A tryptophan on a strand of dUTP diphosphatase, with an aspartate beside it and a lysine nearby, marked the site addressed by this 89-residue minibinder. Two binder helices lay across the target's strands and neighbouring loops. All structures were computed, and each effect reflects how a model rated the interface, not a measurement.

Target sequence: MKLKIKKLSQNAVIPSYAHPGDAGMDLRSSVDVTIKKGEWVGVPTGVAMEIPDGYVGLIWDKSGLSIKNGLKTLGGVVDAGYRGEVKVGIVNLSNEDYALQAGDKVAQMLIQKVEQPVVEEVDELSDTSRGTGGFGSTGK

Starting binder: GREIEEVLELLAAVREAAQRKFASGEISLRQYDQAIRVLQMLALRAGRVLKNFEGEEQDRGFRRVARLLRRLLRKVENGEEVSDADAQN

The starting binder served as the first baseline. Each variant was made from the baseline of the moment and compared with it, and only a variant that ranked higher replaced it.

## Variant 1: Y32R

Y32R, in the binder's second helix, was predicted to destabilize the complex severely. The tyrosine had rested against target L58 and V77, and with arginine there the binder could no longer be placed reliably. A flexible, charged side chain was probably a poor substitute for a ring on this hydrophobic patch. The baseline kept Y32.

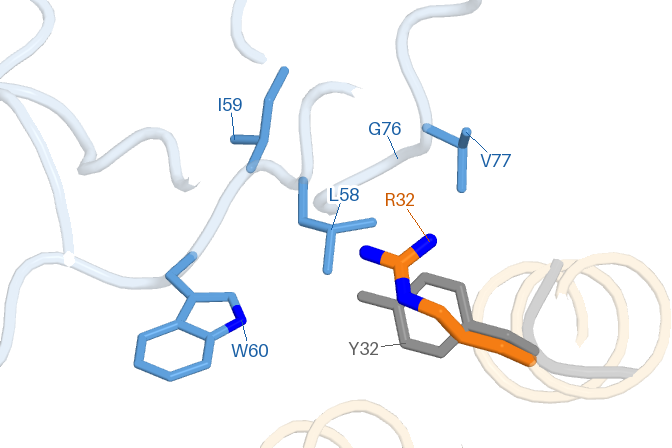
Y32R is overlaid on the baseline pose near target L58, W60 and V77, with the old side chain in gray, the new one in orange and target residues in blue. Dashes in these pictures mark polar contacts in a single prediction; the text goes by what most predictions agree on, which may be fewer bonds.

## Variant 2: L50D

L50D ranked far lower than the baseline. The leucine, further along helix 2, had fitted against target loop residues K37, L93 and S94, whereas the aspartate variant gave no dependable binding geometry. Losing nonpolar surface while partly burying a carboxylate may have outweighed any attraction to target K37. L50 stayed.

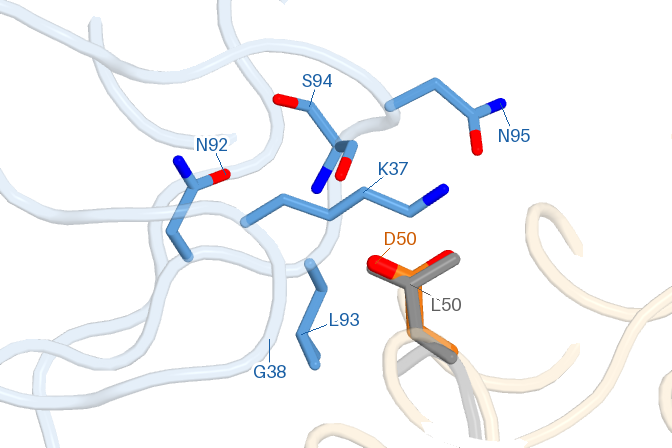
L50D is overlaid on the baseline pose beside target K37, L93 and S94.

## Variant 3: I36L

I36L left the ranking essentially unchanged. In helix 2, the isoleucine had lain over target G75, while leucine only grazed G75 and G76. Glycines offer backbone with no side chain to interlock with, which may explain the tolerance for different branching. The mutation was not carried forward.

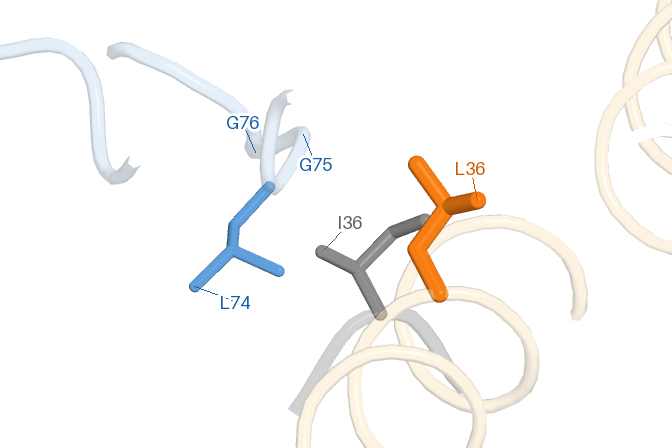
I36L is shown with target L74, G75 and G76.

## Variant 4: Q19V, Q40Y, A43L

Together, Q19V, Q40Y and A43L ranked lower and were dropped. Binder Q19, in helix 1, had leaned on target W60. In helix 2, Q40 had touched target L74 and hydrogen-bonded to the G75 backbone, while A43 had just reached target L74, V91 and L93. The variant's placement was uncertain. Crowding by the larger side chains was plausible, but no mutation could be singled out.

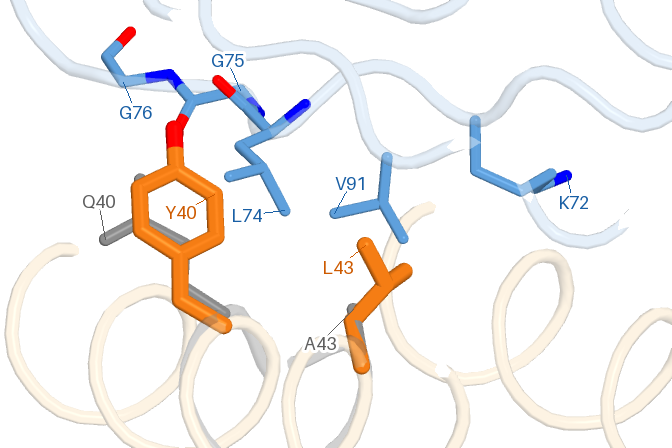
A43L and Q40Y appear with target K72, L74, G75 and V91.

## Variant 5: Q19K, Y32Q

Q19K with Y32Q was predicted to destabilize the complex, so the baseline stood. The original residues had covered target W60 and the L58/V77 patch, respectively, and no trustworthy arrangement emerged without them. The result fitted a preference for a ring at binder position 32, although the new lysine could also have contributed.

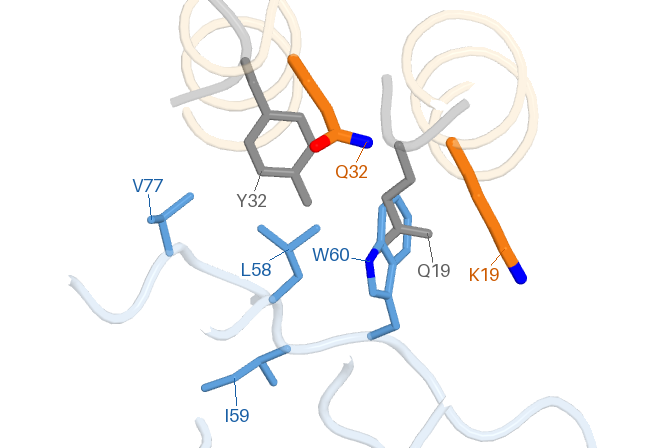
Y32Q and Q19K are drawn near target L58, W60 and V77.

## Variant 6: A46L

With A46L, the design ranked much lower. The alanine's methyl group, on helix 2, had sat directly against target L93, and the leucine variant had no well-defined position on the target. There was probably too little room for a longer side chain. Alanine was retained.

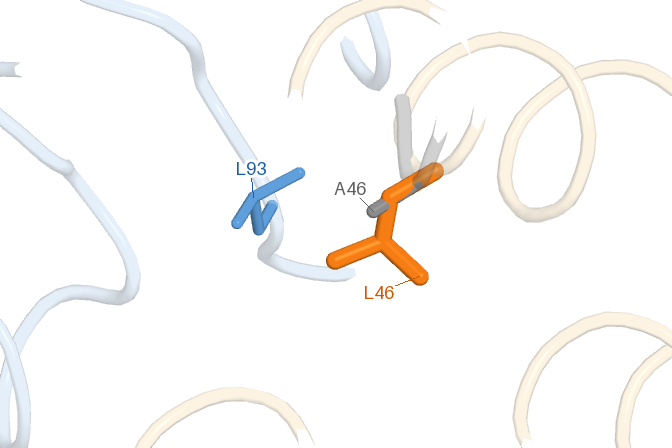
A46L is shown next to target L93.

## Variant 7: A46I

A46I was predicted to be strongly destabilizing and was set aside. Again, the alanine's contact with target L93 gave way to an unreliable placement. Since leucine and isoleucine are both hydrophobic but branch differently, their shared bulk was the likelier problem.

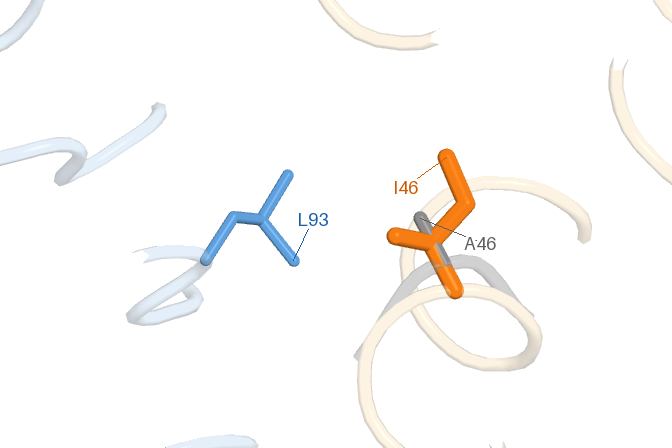
A46I is shown next to target L93.

## Variant 8: D33R

D33R was predicted to stabilize the complex substantially and became part of the baseline. The helix 2 aspartate had only brushed target V77, whereas arginine lay along V77 and formed a salt bridge with target D79. Its long aliphatic stem and positive tip apparently suited a hydrophobic residue with an acid just beyond. Elsewhere, binder R15 gained contact with target W60, and binder I4 eased away from target L93.

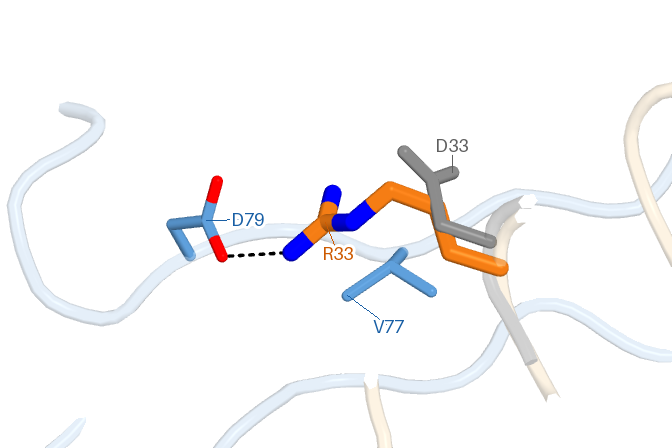
D33R appears with target V77 and D79.

## Variant 9: I4R, R15Q

The helix 1 pair I4R and R15Q ranked higher, and both were carried forward. Where I4 had scarcely reached target L93, R4 hydrogen-bonded to its backbone. In the baseline, binder R15 had touched target W60 but held its positive charge near target K72. Q15 kept the W60 contact and hydrogen-bonded to that lysine. Relief of repulsion, the new backbone bond or both could have accounted for the gain.

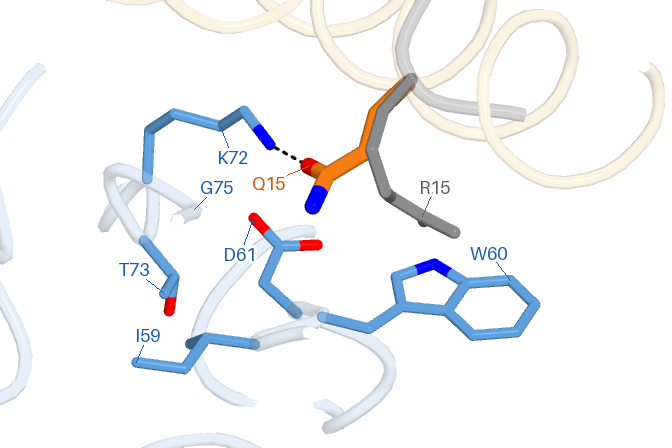
R15Q is shown among target W60, D61, K72 and T73.

## Variant 10: L11M, A85S

L11M plus A85S ranked about level with the baseline, and neither was kept. In helix 1, methionine preserved the leucine's contact with target K72 and also reached target L93. Binder position 85, in a loop, made no lasting target contact as either residue. The added contact brought no evident benefit.

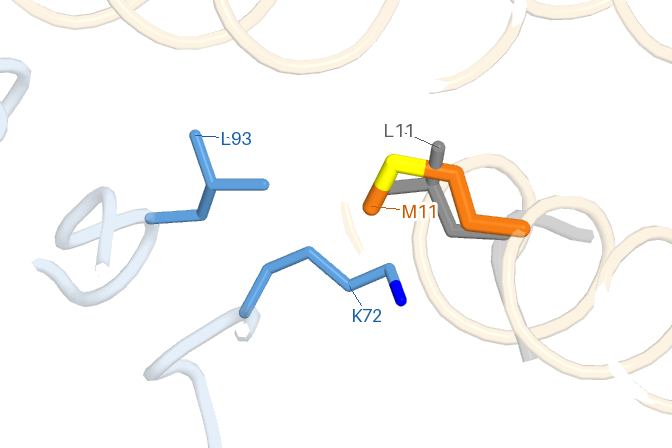
L11M is drawn with target K72 and L93.

## Variant 11: L8S, Q15I

Combining L8S with Q15I lowered the ranking. In helix 1, L8 had nestled against target G70 and L93, but serine merely skimmed target K72. Isoleucine at binder position 15 gave up the target W60 contact and K72 hydrogen bond for a faint touch on T73, L74 and G75. Helix 2 contacts shifted too, with binder L29 leaving target V77 and binder L44 leaving target V91. Either mutation could have been responsible, and both were discarded.

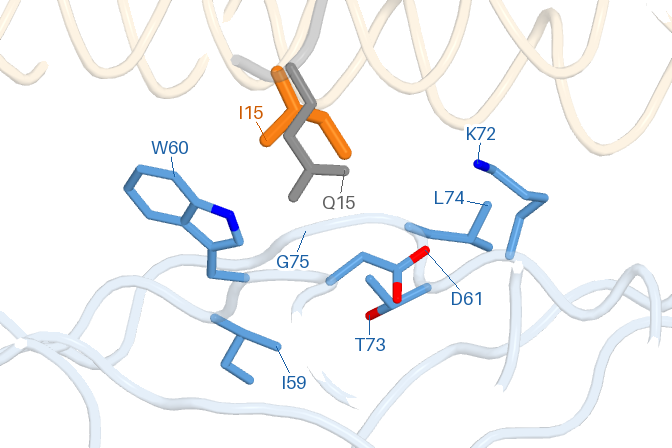
Q15I appears near target W60, K72, T73, L74 and G75.

## Variant 12: L8K, F22M, R33A

A large destabilization was predicted for L8K, F22M and R33A together. Binder K8 held on to target L93 but not G70. In helix 1, F22 had spanned target L58, Q112 and V114, of which methionine kept only L58. Binder A33 lost the salt bridge to target D79 and hardly met V77. Given variant 8, removing the arginine probably explained part of the drop. The baseline was unchanged.

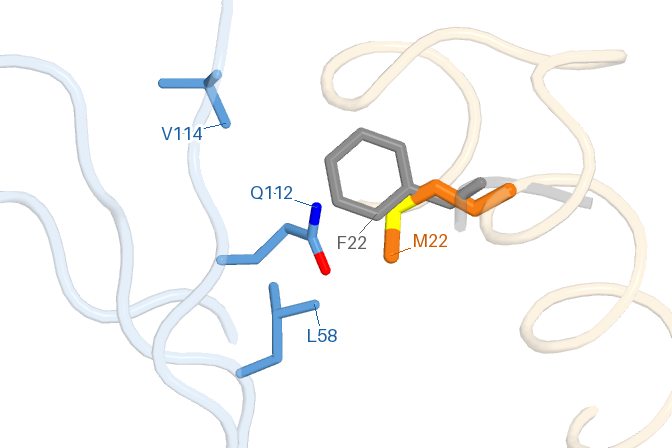
F22M is shown with target L58, Q112 and V114.

## Variant 13: Q15Y, L50Y, K51Q

The variant carrying Q15Y, L50Y and K51Q ranked far lower and was not pursued. Binder Q15 had engaged target W60 and K72, binder L50 had rested among target K37, G38, L93 and S94, and binder K51 had formed a salt bridge with target E39. The new complex was too uncertain for its contacts to be read. Oversized rings and the lost charge pair were both possible causes.

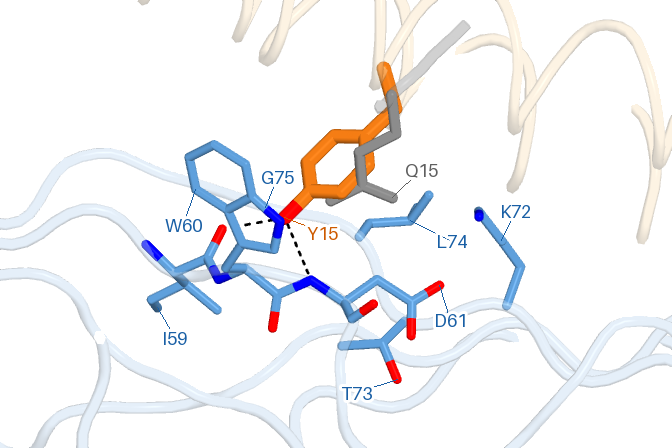
Q15Y is drawn among target W60, D61 and K72.

## Variant 14: L8Y, R33L

L8Y and R33L were jointly predicted to destabilize the complex. The tyrosine contacted target S66 and G70 and hydrogen-bonded to the S66 and I67 backbone, but left L93. Binder L33 still covered target V77, yet could not pair with D79. Meanwhile, binder Q15 moved from target W60 to D61, and binder F22 came off target L58. The new hydrogen bonds seemingly did not offset these losses, so L8 and R33 remained.

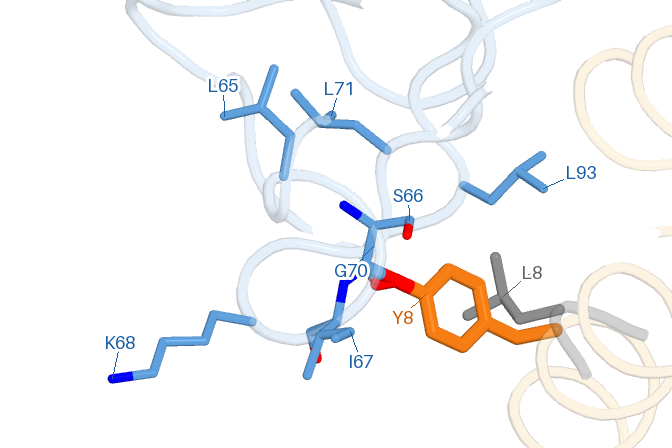
L8Y appears with target S66, I67, G70 and L93.

## Variant 15: Q15E, L39Q, Q40N

Q15E, L39Q and Q40N ranked higher as a set and formed the new baseline. Binder E15 made a salt bridge with target K72, lay against W60 and D61, and hydrogen-bonded to W60 and the D61 backbone, though it also came near D61's negative charge. In helix 2, Q39 lightly touched target K72, where leucine had made no consistent contact. The shorter binder N40 preserved the contact with target L74 and the bond to the G75 backbone. The contacts pointed toward E15 as the main contributor, but it was not tested alone.

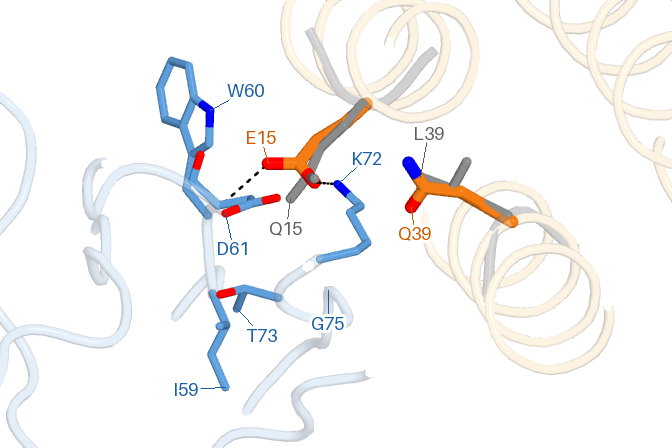
Q15E and L39Q are shown with target W60, D61 and K72.

## Variant 16: E15I, A43F, L44W

E15I, A43F and L44W sent the design far down the ranking, and none was retained. Isoleucine could not reproduce the glutamate's polar bonds to target W60, D61 and K72. In helix 2, large rings replaced A43, which had sat near target L74 and V91, and L44, which had contacted target W40 and V91. No convincing binding mode resulted, perhaps because of both lost bonds and crowding.

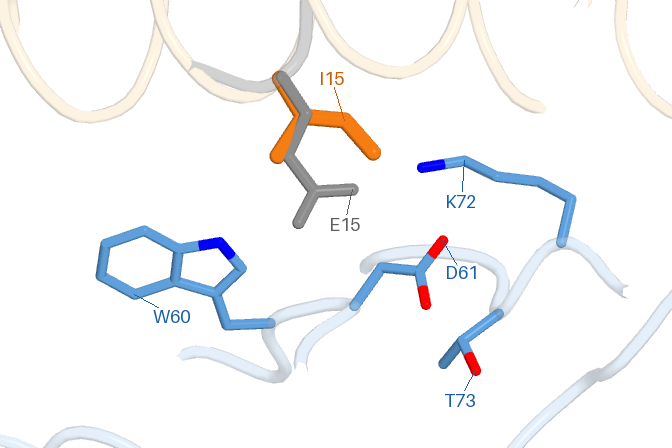
E15I is overlaid on the baseline pose beside target W60, D61, K72 and T73.

## Variant 17: F22L

F22L made no appreciable difference to predicted stability. Leucine kept the contact with target L58 while giving up Q112 and V114, which suggested that those outer contacts added little. By extension, the similar loss with F22M may have been a minor part of variant 12. The baseline kept F22.

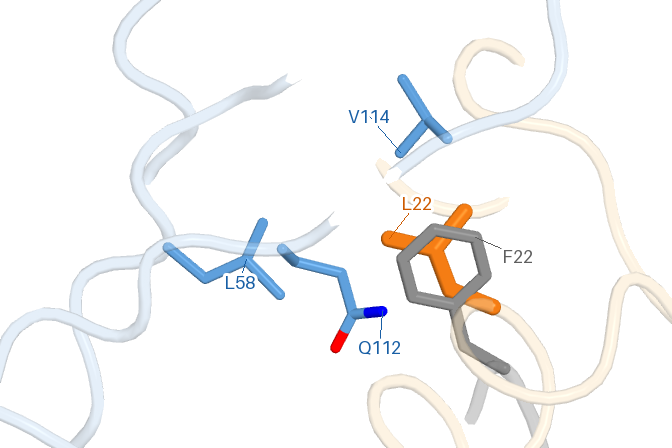
F22L is drawn with target L58, Q112 and V114.

## Variant 18: Q88R

Q88R ranked on a par with the baseline and was not adopted. This binder loop position had no persistent contact with the target before or after, so the added charge presumably had nothing to act on.

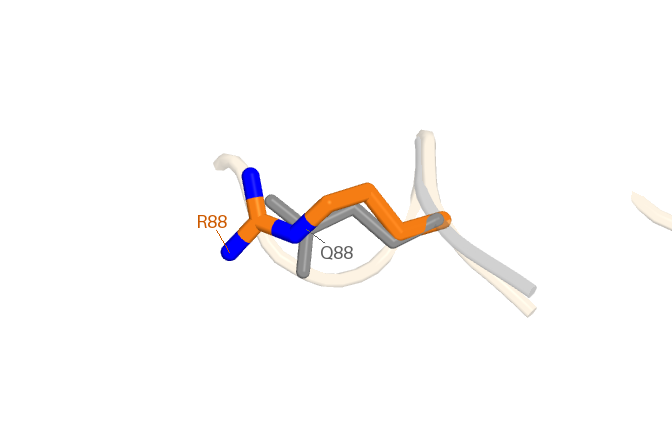
Q88R is shown with no target residue close enough to draw.

## The resulting design and what the predictions favored

The best design was variant 15, which ranked far higher than the start and carried I4R, R15E (by way of glutamine), D33R, L39Q and Q40N.

Final binder: GREREEVLELLAAVEEAAQRKFASGEISLRQYRQAIRVQNMLALRAGRVLKNFEGEEQDRGFRRVARLLRRLLRKVENGEEVSDADAQN

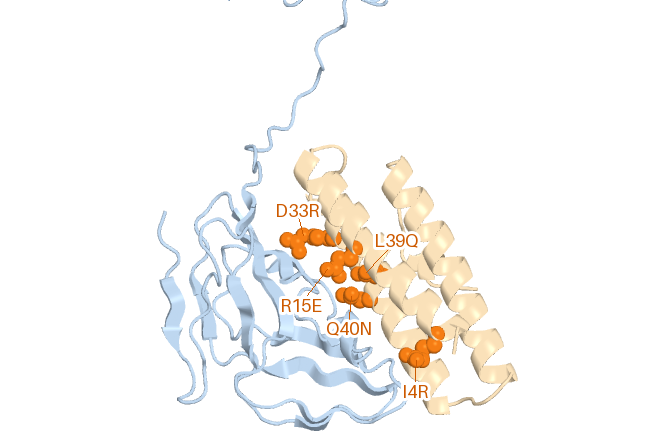
The whole final complex is shown with the target in pale blue, the binder in pale orange and the side chains that differ from the start as orange spheres.

The predictions favored a closely fitted nonpolar face on helix 2. Single mutations supported an aromatic residue at binder position 32 over target L58 and V77, a leucine at 50 against the target's K37 and L93 loops, and a small alanine at 46 facing target L93. Binder positions 22 and 36 were more forgiving, and each accepted leucine.

Around that face, the predictions favored complementary charges and hydrogen bonds. The clearest case was arginine at binder position 33, reaching target D79. Evidence from combined mutations also supported glutamate at 15 beside target W60 and K72, arginine at 4 near the target L93 backbone, and leucine at 8. An amide at binder position 40, leucine at 44 and lysine at 51 met target G75, W40 and E39, respectively, though none was varied alone.

The changes to avoid, by these predictions, were charges in place of binder Y32 or L50, extra bulk at A46 and loss of R33. With less certainty, the same applied to isoleucine or tyrosine at binder position 15 and to large side chains at 43.